# Substitutions in a nanobody against a Vibrio ferredoxin-type protein

The starting design was a nanobody modelled against a 2Fe-2S ferredoxin-type domain-containing protein from Vibrio, with its CDRs and part of its framework at the interface.

Target sequence: MTVELVVNNKTNMVTKGESISDKAHSIEGAEFSCLKGKCGRCLVEVINGELGHLSNSELEFLKLMGLATDGKYRLLCQGIAKSNAVVRKF

Starting nanobody: EVQLVESGGGLVQPGGSLRLSCAASDYDVEDWFNGWYRQAPGKGREFVAAILAGGFTFYADSVKGRFTISRDNSKNTVYLQMNSLRAEDTAVYYCAAADLDRSTELYWGQGTQVTVSS

In silico complex, binder last:
Amino acid sequence: MTVELVVNNKTNMVTKGESISDKAHSIEGAEFSCLKGKCGRCLVEVINGELGHLSNSELEFLKLMGLATDGKYRLLCQGIAKSNAVVRKF
Amino acid sequence: EVQLVESGGGLVQPGGSLRLSCAASDYDVEDWFNGWYRQAPGKGREFVAAILAGGFTFYADSVKGRFTISRDNSKNTVYLQMNSLRAEDTAVYYCAAADLDRSTELYWGQGTQVTVSS
């Protein structure tokens, strides 16, 4: 079963429940590097939907940037594709 | 020991430009998170811009299109080019750095004052 992950108006189909980091090189519209929630390359704003729990490294990065930690901003590589989501590159 | 020394602050008229410099020692700027933060009177310190180890950059919404962060690895220096300055950009600007492979704890410079006034 797949869900839609829209990144900067580019539609990507991802397996439901799968870690986005496993599909990172095929995700259009996003940029990735470390895939460990440390480097910030994949930072996005969540416009609609949700991407699961925030990891500890992701929380630390968001706090360093002064960004909300309630799911409004995510490091995409730390996300889980549970349902359709729309995100925009930060 | 890691040290960060800011320079380039000053008084400038609205619409003007300044370039801030942050000279770093005891780490390589190309390998670390390097950022600029600012603190206006009576407010908390806020994120302005960052350049990460891979060379990619982030900006606060309030400065996008006006400010540019860059670095010169041969001089171990990080820059913030500030254009189209506004009164609300008045603040003490701090450079900061972290080895994100180890910790998000920031090393800080002492700050440089930027004042935008007619």

Residues are numbered sequentially along each chain, not by an antibody scheme. All structures and binding effects here were computed, and none was measured in a laboratory.

Binder F33 in CDR1, framework F47, and CDR3's L100, T104 and L106 covered a target helix carrying E60, F61, L64 and M65. Framework Y37 hydrogen-bonded to the backbone of target L64. In CDR2, L52 and F56 met target loop residues C39 and R41, while F58 spanned target G40, L43 and M65.

Each step was built on and compared with the reference, meaning the leading design at that point.

## Step 1: A53→F

Binder A53 in CDR2 had no consistent contact with the target. With phenylalanine there, predicted affinity was essentially unchanged, so the reference stayed. The ring reached target C39 and binder L52 picked up target F61, but these contacts brought no evident benefit.

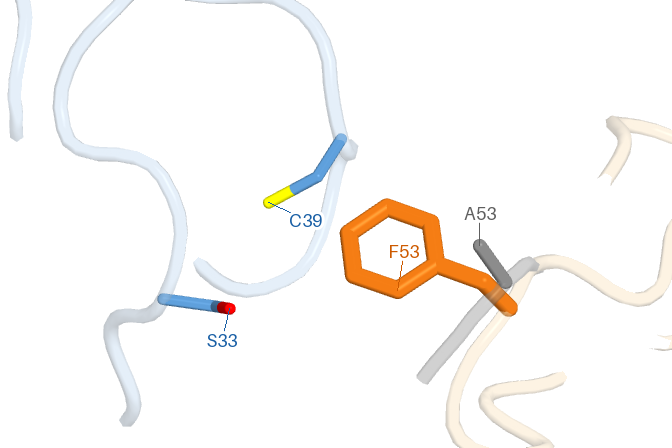
A53→F near target S33 and C39, with the old side chain gray, the new one orange and target residues blue. The close-ups each come from a single predicted structure, whose polar contacts are dashed; only those that persist from model to model count as bonds in the text.

## Step 2: L52→A + A98→Q

Binder L52 lay against target C39, while A98 in CDR3 made no lasting contact. Predicted affinity rose, and this became the reference.

A52 still touched target C39, and Q98 reached L64. Binder F33 and F58 gained target F61 and Y37 settled against L64, although T104 lost E60. Trimming the leucine may have let the aromatics sit closer to the helix, but neither substitution was tested alone.

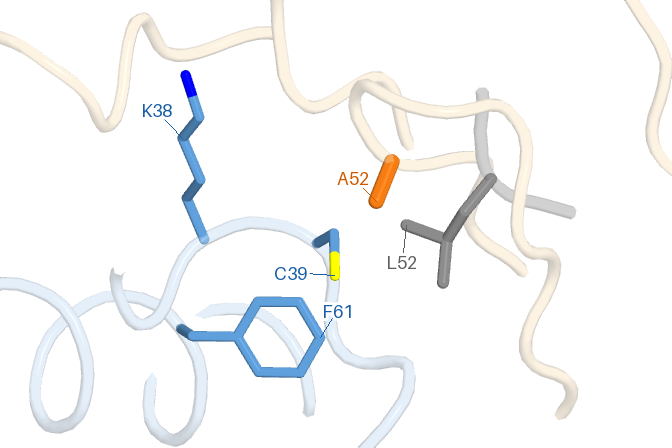
L52→A with target K38, C39 and F61.

## Step 3: F33→Y + F58→Y + L100→P

Binder F33 touched target F61 and L64, F58 touched G40, F61 and M65, and L100 touched K38, E60, F61 and L64. The variant was predicted to bind far worse and was dropped. It could not be placed reliably on the target. Hydroxyls in a greasy interface or proline's constraint on CDR3 could each have contributed.

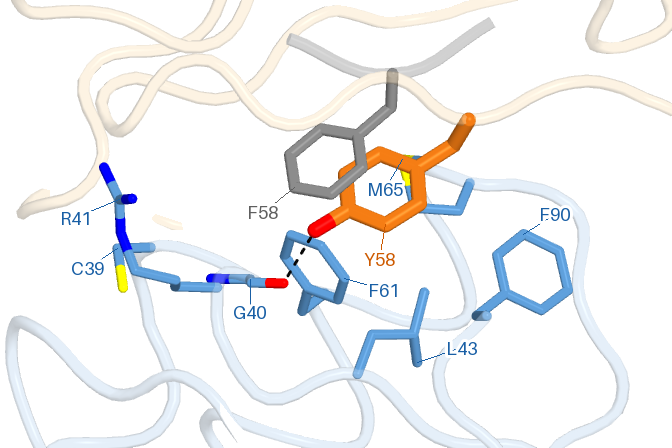
F58→Y with target C39, G40, R41, L43, F61, M65 and F90.

## Step 4: F33→M + L100→K + D101→G

Binder F33 and L100 shared target F61 and L64, and D101 in CDR3 formed a salt bridge with target K38. Predicted affinity fell sharply, leaving the reference in place. No dependable pose emerged. Removing an acid while adding a lysine beside target K38 was plausibly unfavorable, as was losing the ring.

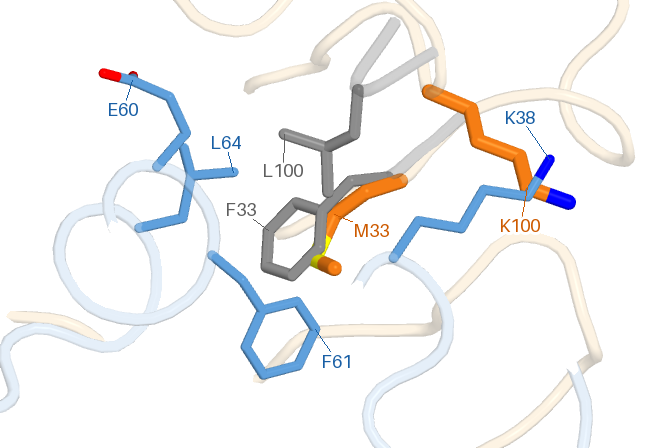
L100→K and F33→M with target K38, E60, F61 and L64, the variant laid onto the earlier design's pose.

## Step 5: F33→M + A53→G + L100→I

Binder F33 and L100 again started on the target helix, while A53 only grazed target C39. This combination was also predicted to bind much worse and was discarded, its placement uncertain. No charge had changed, which suggested that side-chain shape or loop flexibility mattered too.

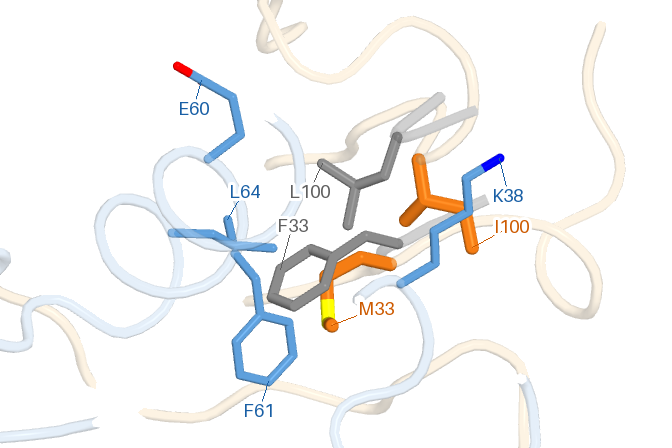
L100→I and F33→M with target K38, E60, F61 and L64.

## Step 6: D28→P + G54→L + F56→V

Binder D28 in CDR1 and G54 in CDR2 had no persistent target contacts, whereas F56 touched target S33, C39 and R41. The variant was predicted to bind better and took over as the reference.

L54 covered target S33, C34 and C39, V56 retained C39 and R41, and binder A53 now rested on C39. P28 stayed off the target. Moving hydrophobic bulk from position 56 to 54 probably suited the cysteine-bearing loop, though the three contributions could not be separated.

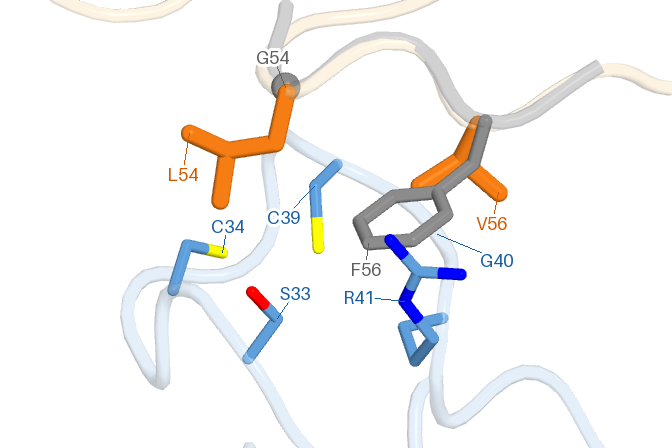
F56→V and G54→L with target S33, C34, C39, G40 and R41.

## Step 7: F33→I + A53→G

Binder F33 now contacted target F61, L64 and M65, and A53 contacted K38 and C39. A large fall in predicted affinity ruled this pair out. The complex had no trustworthy arrangement, perhaps because the substitutions reduced coverage of both helix and loop.

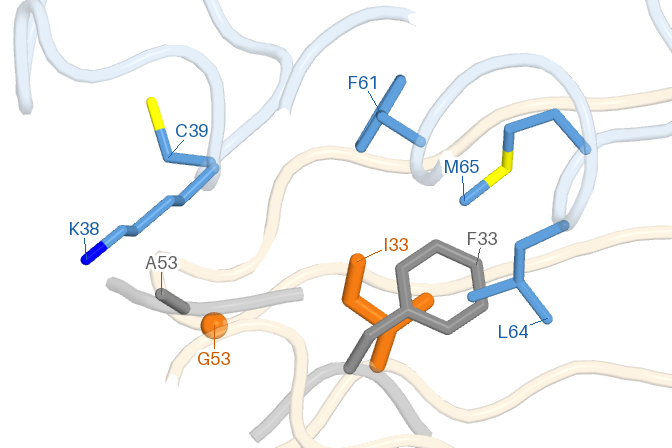
F33→I and A53→G with target K38, C39, F61, L64 and M65.

## Step 8: A53→F

Binder A53 sat against target K38 and C39. Predicted affinity rose with this substitution, which was carried into the new reference.

F53 added target C34 to those contacts. Binder Q98 gained a hydrogen bond to target E60, while L100 lost L64. The same substitution had been neutral in step 1, so the intervening changes, probably those in CDR2, seemed to position the ring better against the cysteines and the lysine's hydrocarbon stem.

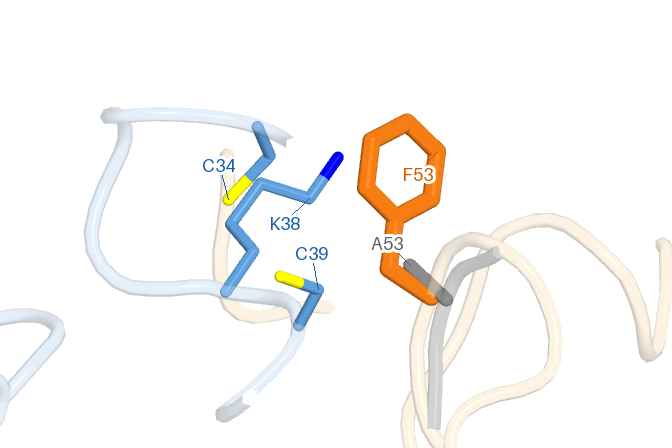
A53→F with target C34, K38 and C39.

## Step 9: F33→V

Binder F33 bridged target F61, L64 and M65. Valine was predicted to bind far worse and was not kept. It held only L64. Binder A50 gained target M65, and L54 lost S33. As a lone substitution, this suggested that a short hydrophobic side chain could not span the patch.

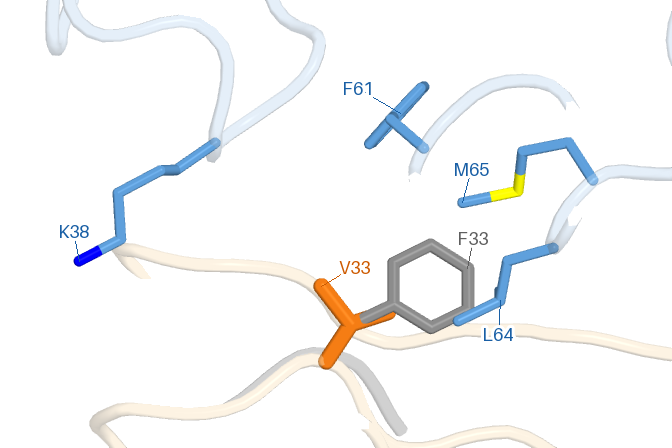
F33→V with target K38, F61, L64 and M65.

## Step 10: F33→M + F53→E + Q98→K

Binder F33 lay on the target helix, F53 covered C34, K38 and C39, and Q98 touched L64 and hydrogen-bonded to E60. Predicted affinity fell, and the reference stood.

M33 preserved the phenylalanine's contacts and K98 formed a salt bridge with target E60, but E53 kept only K38. Binder L54 traded target S33 for C39, and D101 lost its close packing with K38. The new ion pair apparently could not offset the lost nonpolar coverage.

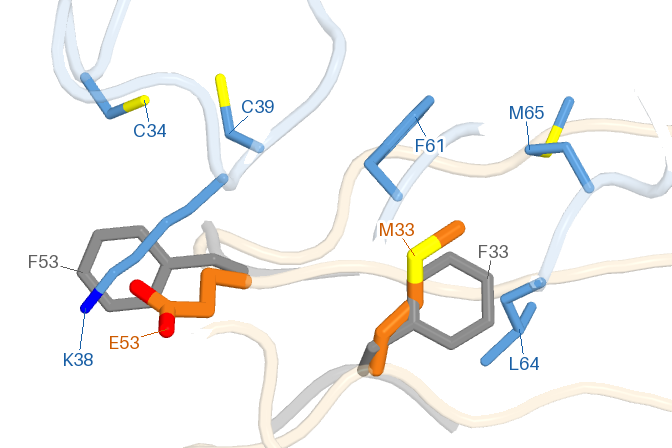
F33→M and F53→E with target C34, K38, C39, F61, L64 and M65.

## Step 11: F33→T + L106→I

Binder F33 and CDR3's L106 both touched target L64, with F33 also on F61 and M65. The pair was rejected after predicted affinity dropped steeply and no credible pose remained. Threonine, valine-sized but more polar, was the likelier cause, although I106 was not tested separately.

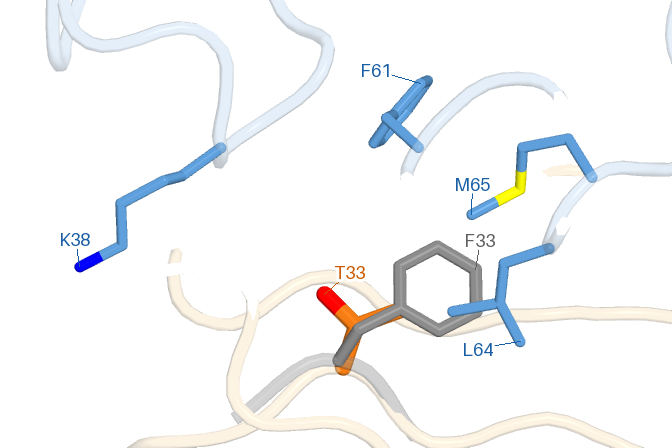
F33→T with target K38, F61, L64 and M65.

## Step 12: F53→D

Binder F53 rested on target C34, K38 and C39. Aspartate was predicted to bind worse, so phenylalanine stayed. D53 kept K38 and C39 but lost C34, and no salt bridge appeared. Despite the nearby lysine, this site seemed to prefer a broad nonpolar surface to a complementary charge.

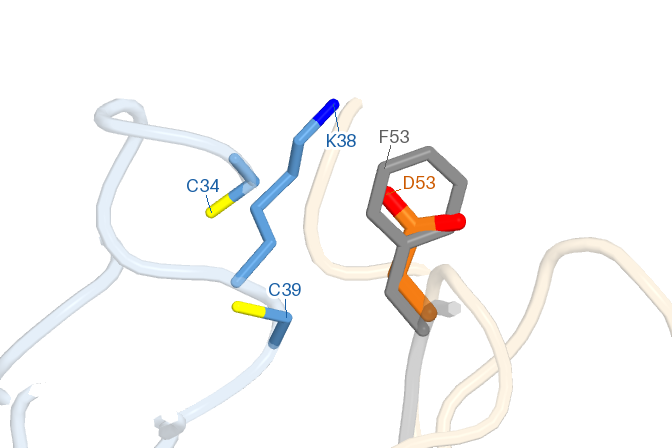
F53→D with target C34, K38 and C39.

## Step 13: F33→Y

Binder F33 nestled against target F61, L64 and M65. Adding a hydroxyl lowered predicted affinity, and the substitution was set aside. Y33 retained only L64. The hydroxyl may have lacked room or a polar partner, shifting the ring, so aromaticity alone appeared insufficient.

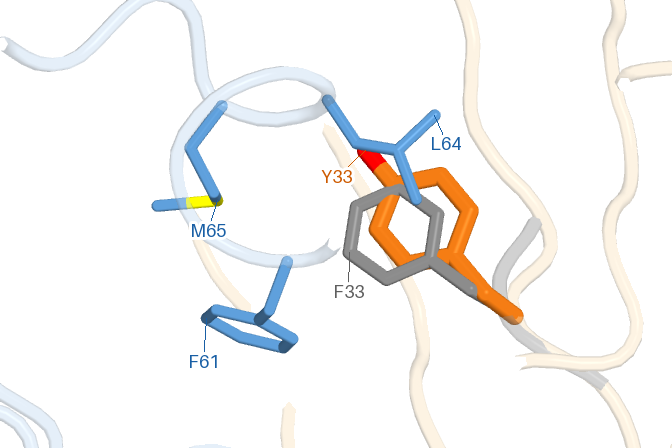
F33→Y with target F61, L64 and M65.

## Step 14: A52→M + L100→Y

Binder A52 touched target C39, and L100 touched K38, E60 and F61. The variant was predicted to bind much worse than the reference, which was retained.

M52 reached target C39, F61 and M65, while Y100 kept only K38. Binder A50 gained target M65 and L54 gained C39, but F33 lost F61, F53 lost C34 and L54 lost S33. The larger side chains may have crowded established contacts out.

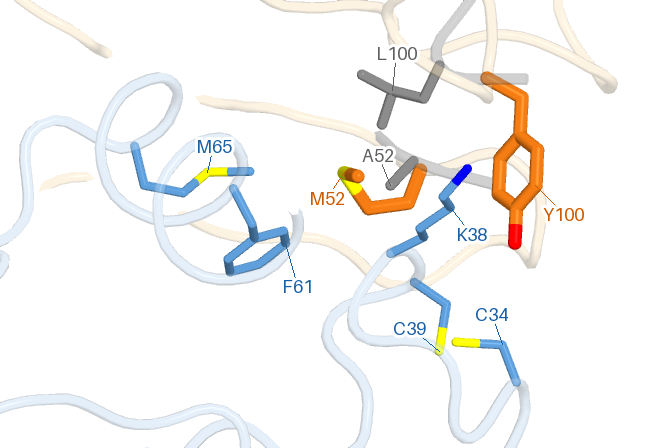
L100→Y and A52→M with target C34, K38, C39, F61 and M65, the old binder laid onto the new pose.

## Step 15: D31→F + F53→H + L54→F

Binder D31 in CDR1 brushed target K38, F53 covered C34, K38 and C39, and L54 met S33 and C34. Predicted affinity fell a long way, and none of the three was kept.

F31 found no stable partner, H53 held only target C39, and F54 matched the leucine's contacts. Binder F33 lost target M65, and V56 lost C39. The smaller, more polar histidine was one plausible cause.

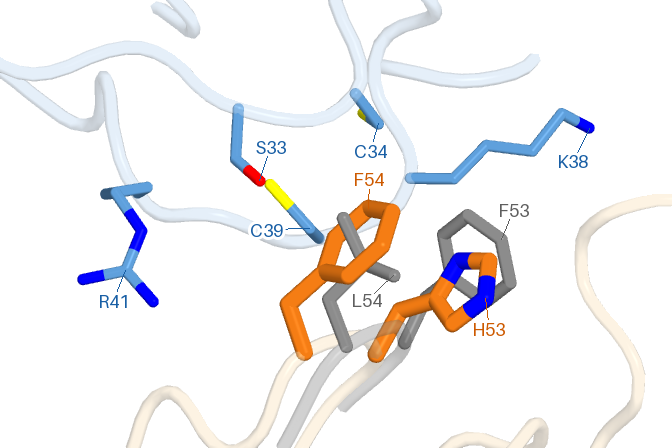
L54→F and F53→H with target S33, C34, K38, C39 and R41.

## Step 16: D31→T + F58→E + L100→V

Binder D31 skimmed target K38, F58 contacted G40, L43, F61 and M65, and L100 contacted K38, E60 and F61. Predicted binding was far worse, and the reference held. The variant's position was unresolved. Putting a charge into F58's hydrophobic site was probably costly, and valine offered less reach than leucine.

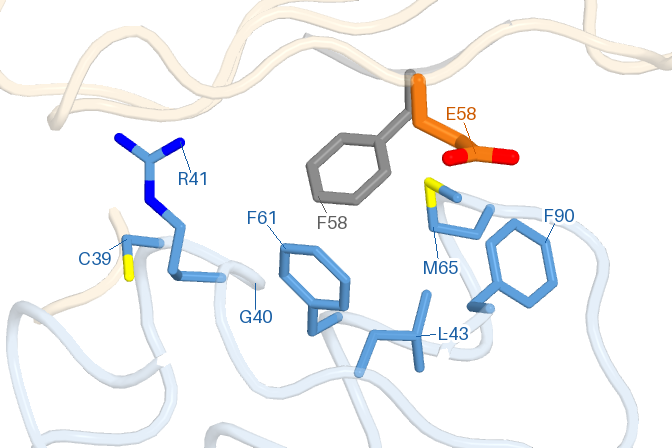
F58→E with target C39, G40, R41, L43, F61, M65 and F90, the variant laid onto the earlier design's pose.

## Step 17: F53→L + Q98→A

Binder F53 covered target C34, K38 and C39, while Q98 engaged E60 and L64. Predicted affinity fell heavily, and the pair was discarded. L53 missed target C34, and A98 lost the E60 hydrogen bond and scarcely reached L64. Loosening both sides of the interface likely explained the drop.

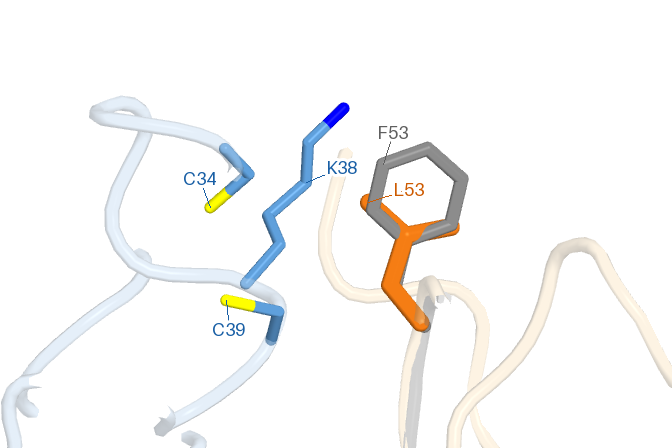
F53→L with target C34, K38 and C39.

## The final design

The best design came from step 8 and carried D28→P + L52→A + A53→F + G54→L + F56→V + A98→Q. It was predicted to bind far better than the start, with a confidently modelled interface.

Final nanobody: EVQLVESGGGLVQPGGSLRLSCAASDYPVEDWFNGWYRQAPGKGREFVAAIAFLGVTFYADSVKGRFTISRDNSKNTVYLQMNSLRAEDTAVYYCAAQDLDRSTELYWGQGTQVTVSS

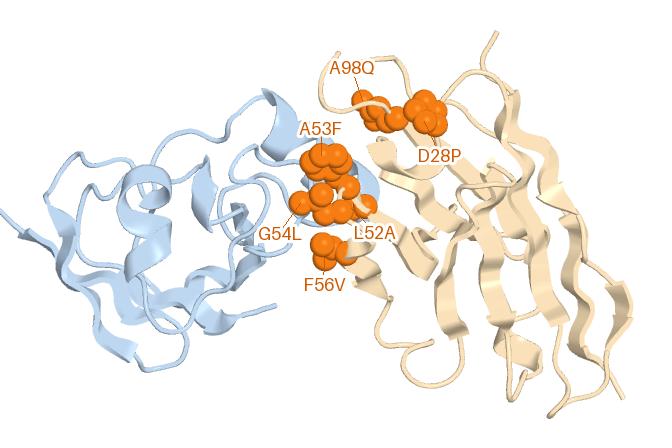
The final complex, with the target pale blue, the binder pale orange and side chains that differ from the start as orange spheres.

## What this target wanted from a binder

On the target's F61, L64 and M65 patch, the predictions favored phenylalanine at binder position 33, where valine and tyrosine each did worse alone. Binder F58 and L100 also appeared worth keeping, though they were only replaced in combinations. Y37, F47 and L106 completed the helix contacts.

Over the target's S33 to R41 loop, the predictions favored phenylalanine at binder position 53, alongside a small A52, a hydrophobic L54 and a compact V56. The favored design also paired binder Q98 with target E60 through a hydrogen bond, and binder D101 with target K38 through a salt bridge.

The predictions argued against shortening F33 or making it polar, placing acids at binder position 53, and enlarging positions 52 and 100 together. Added contacts did not help when they came at the expense of the phenylalanines' hold on the helix and loop.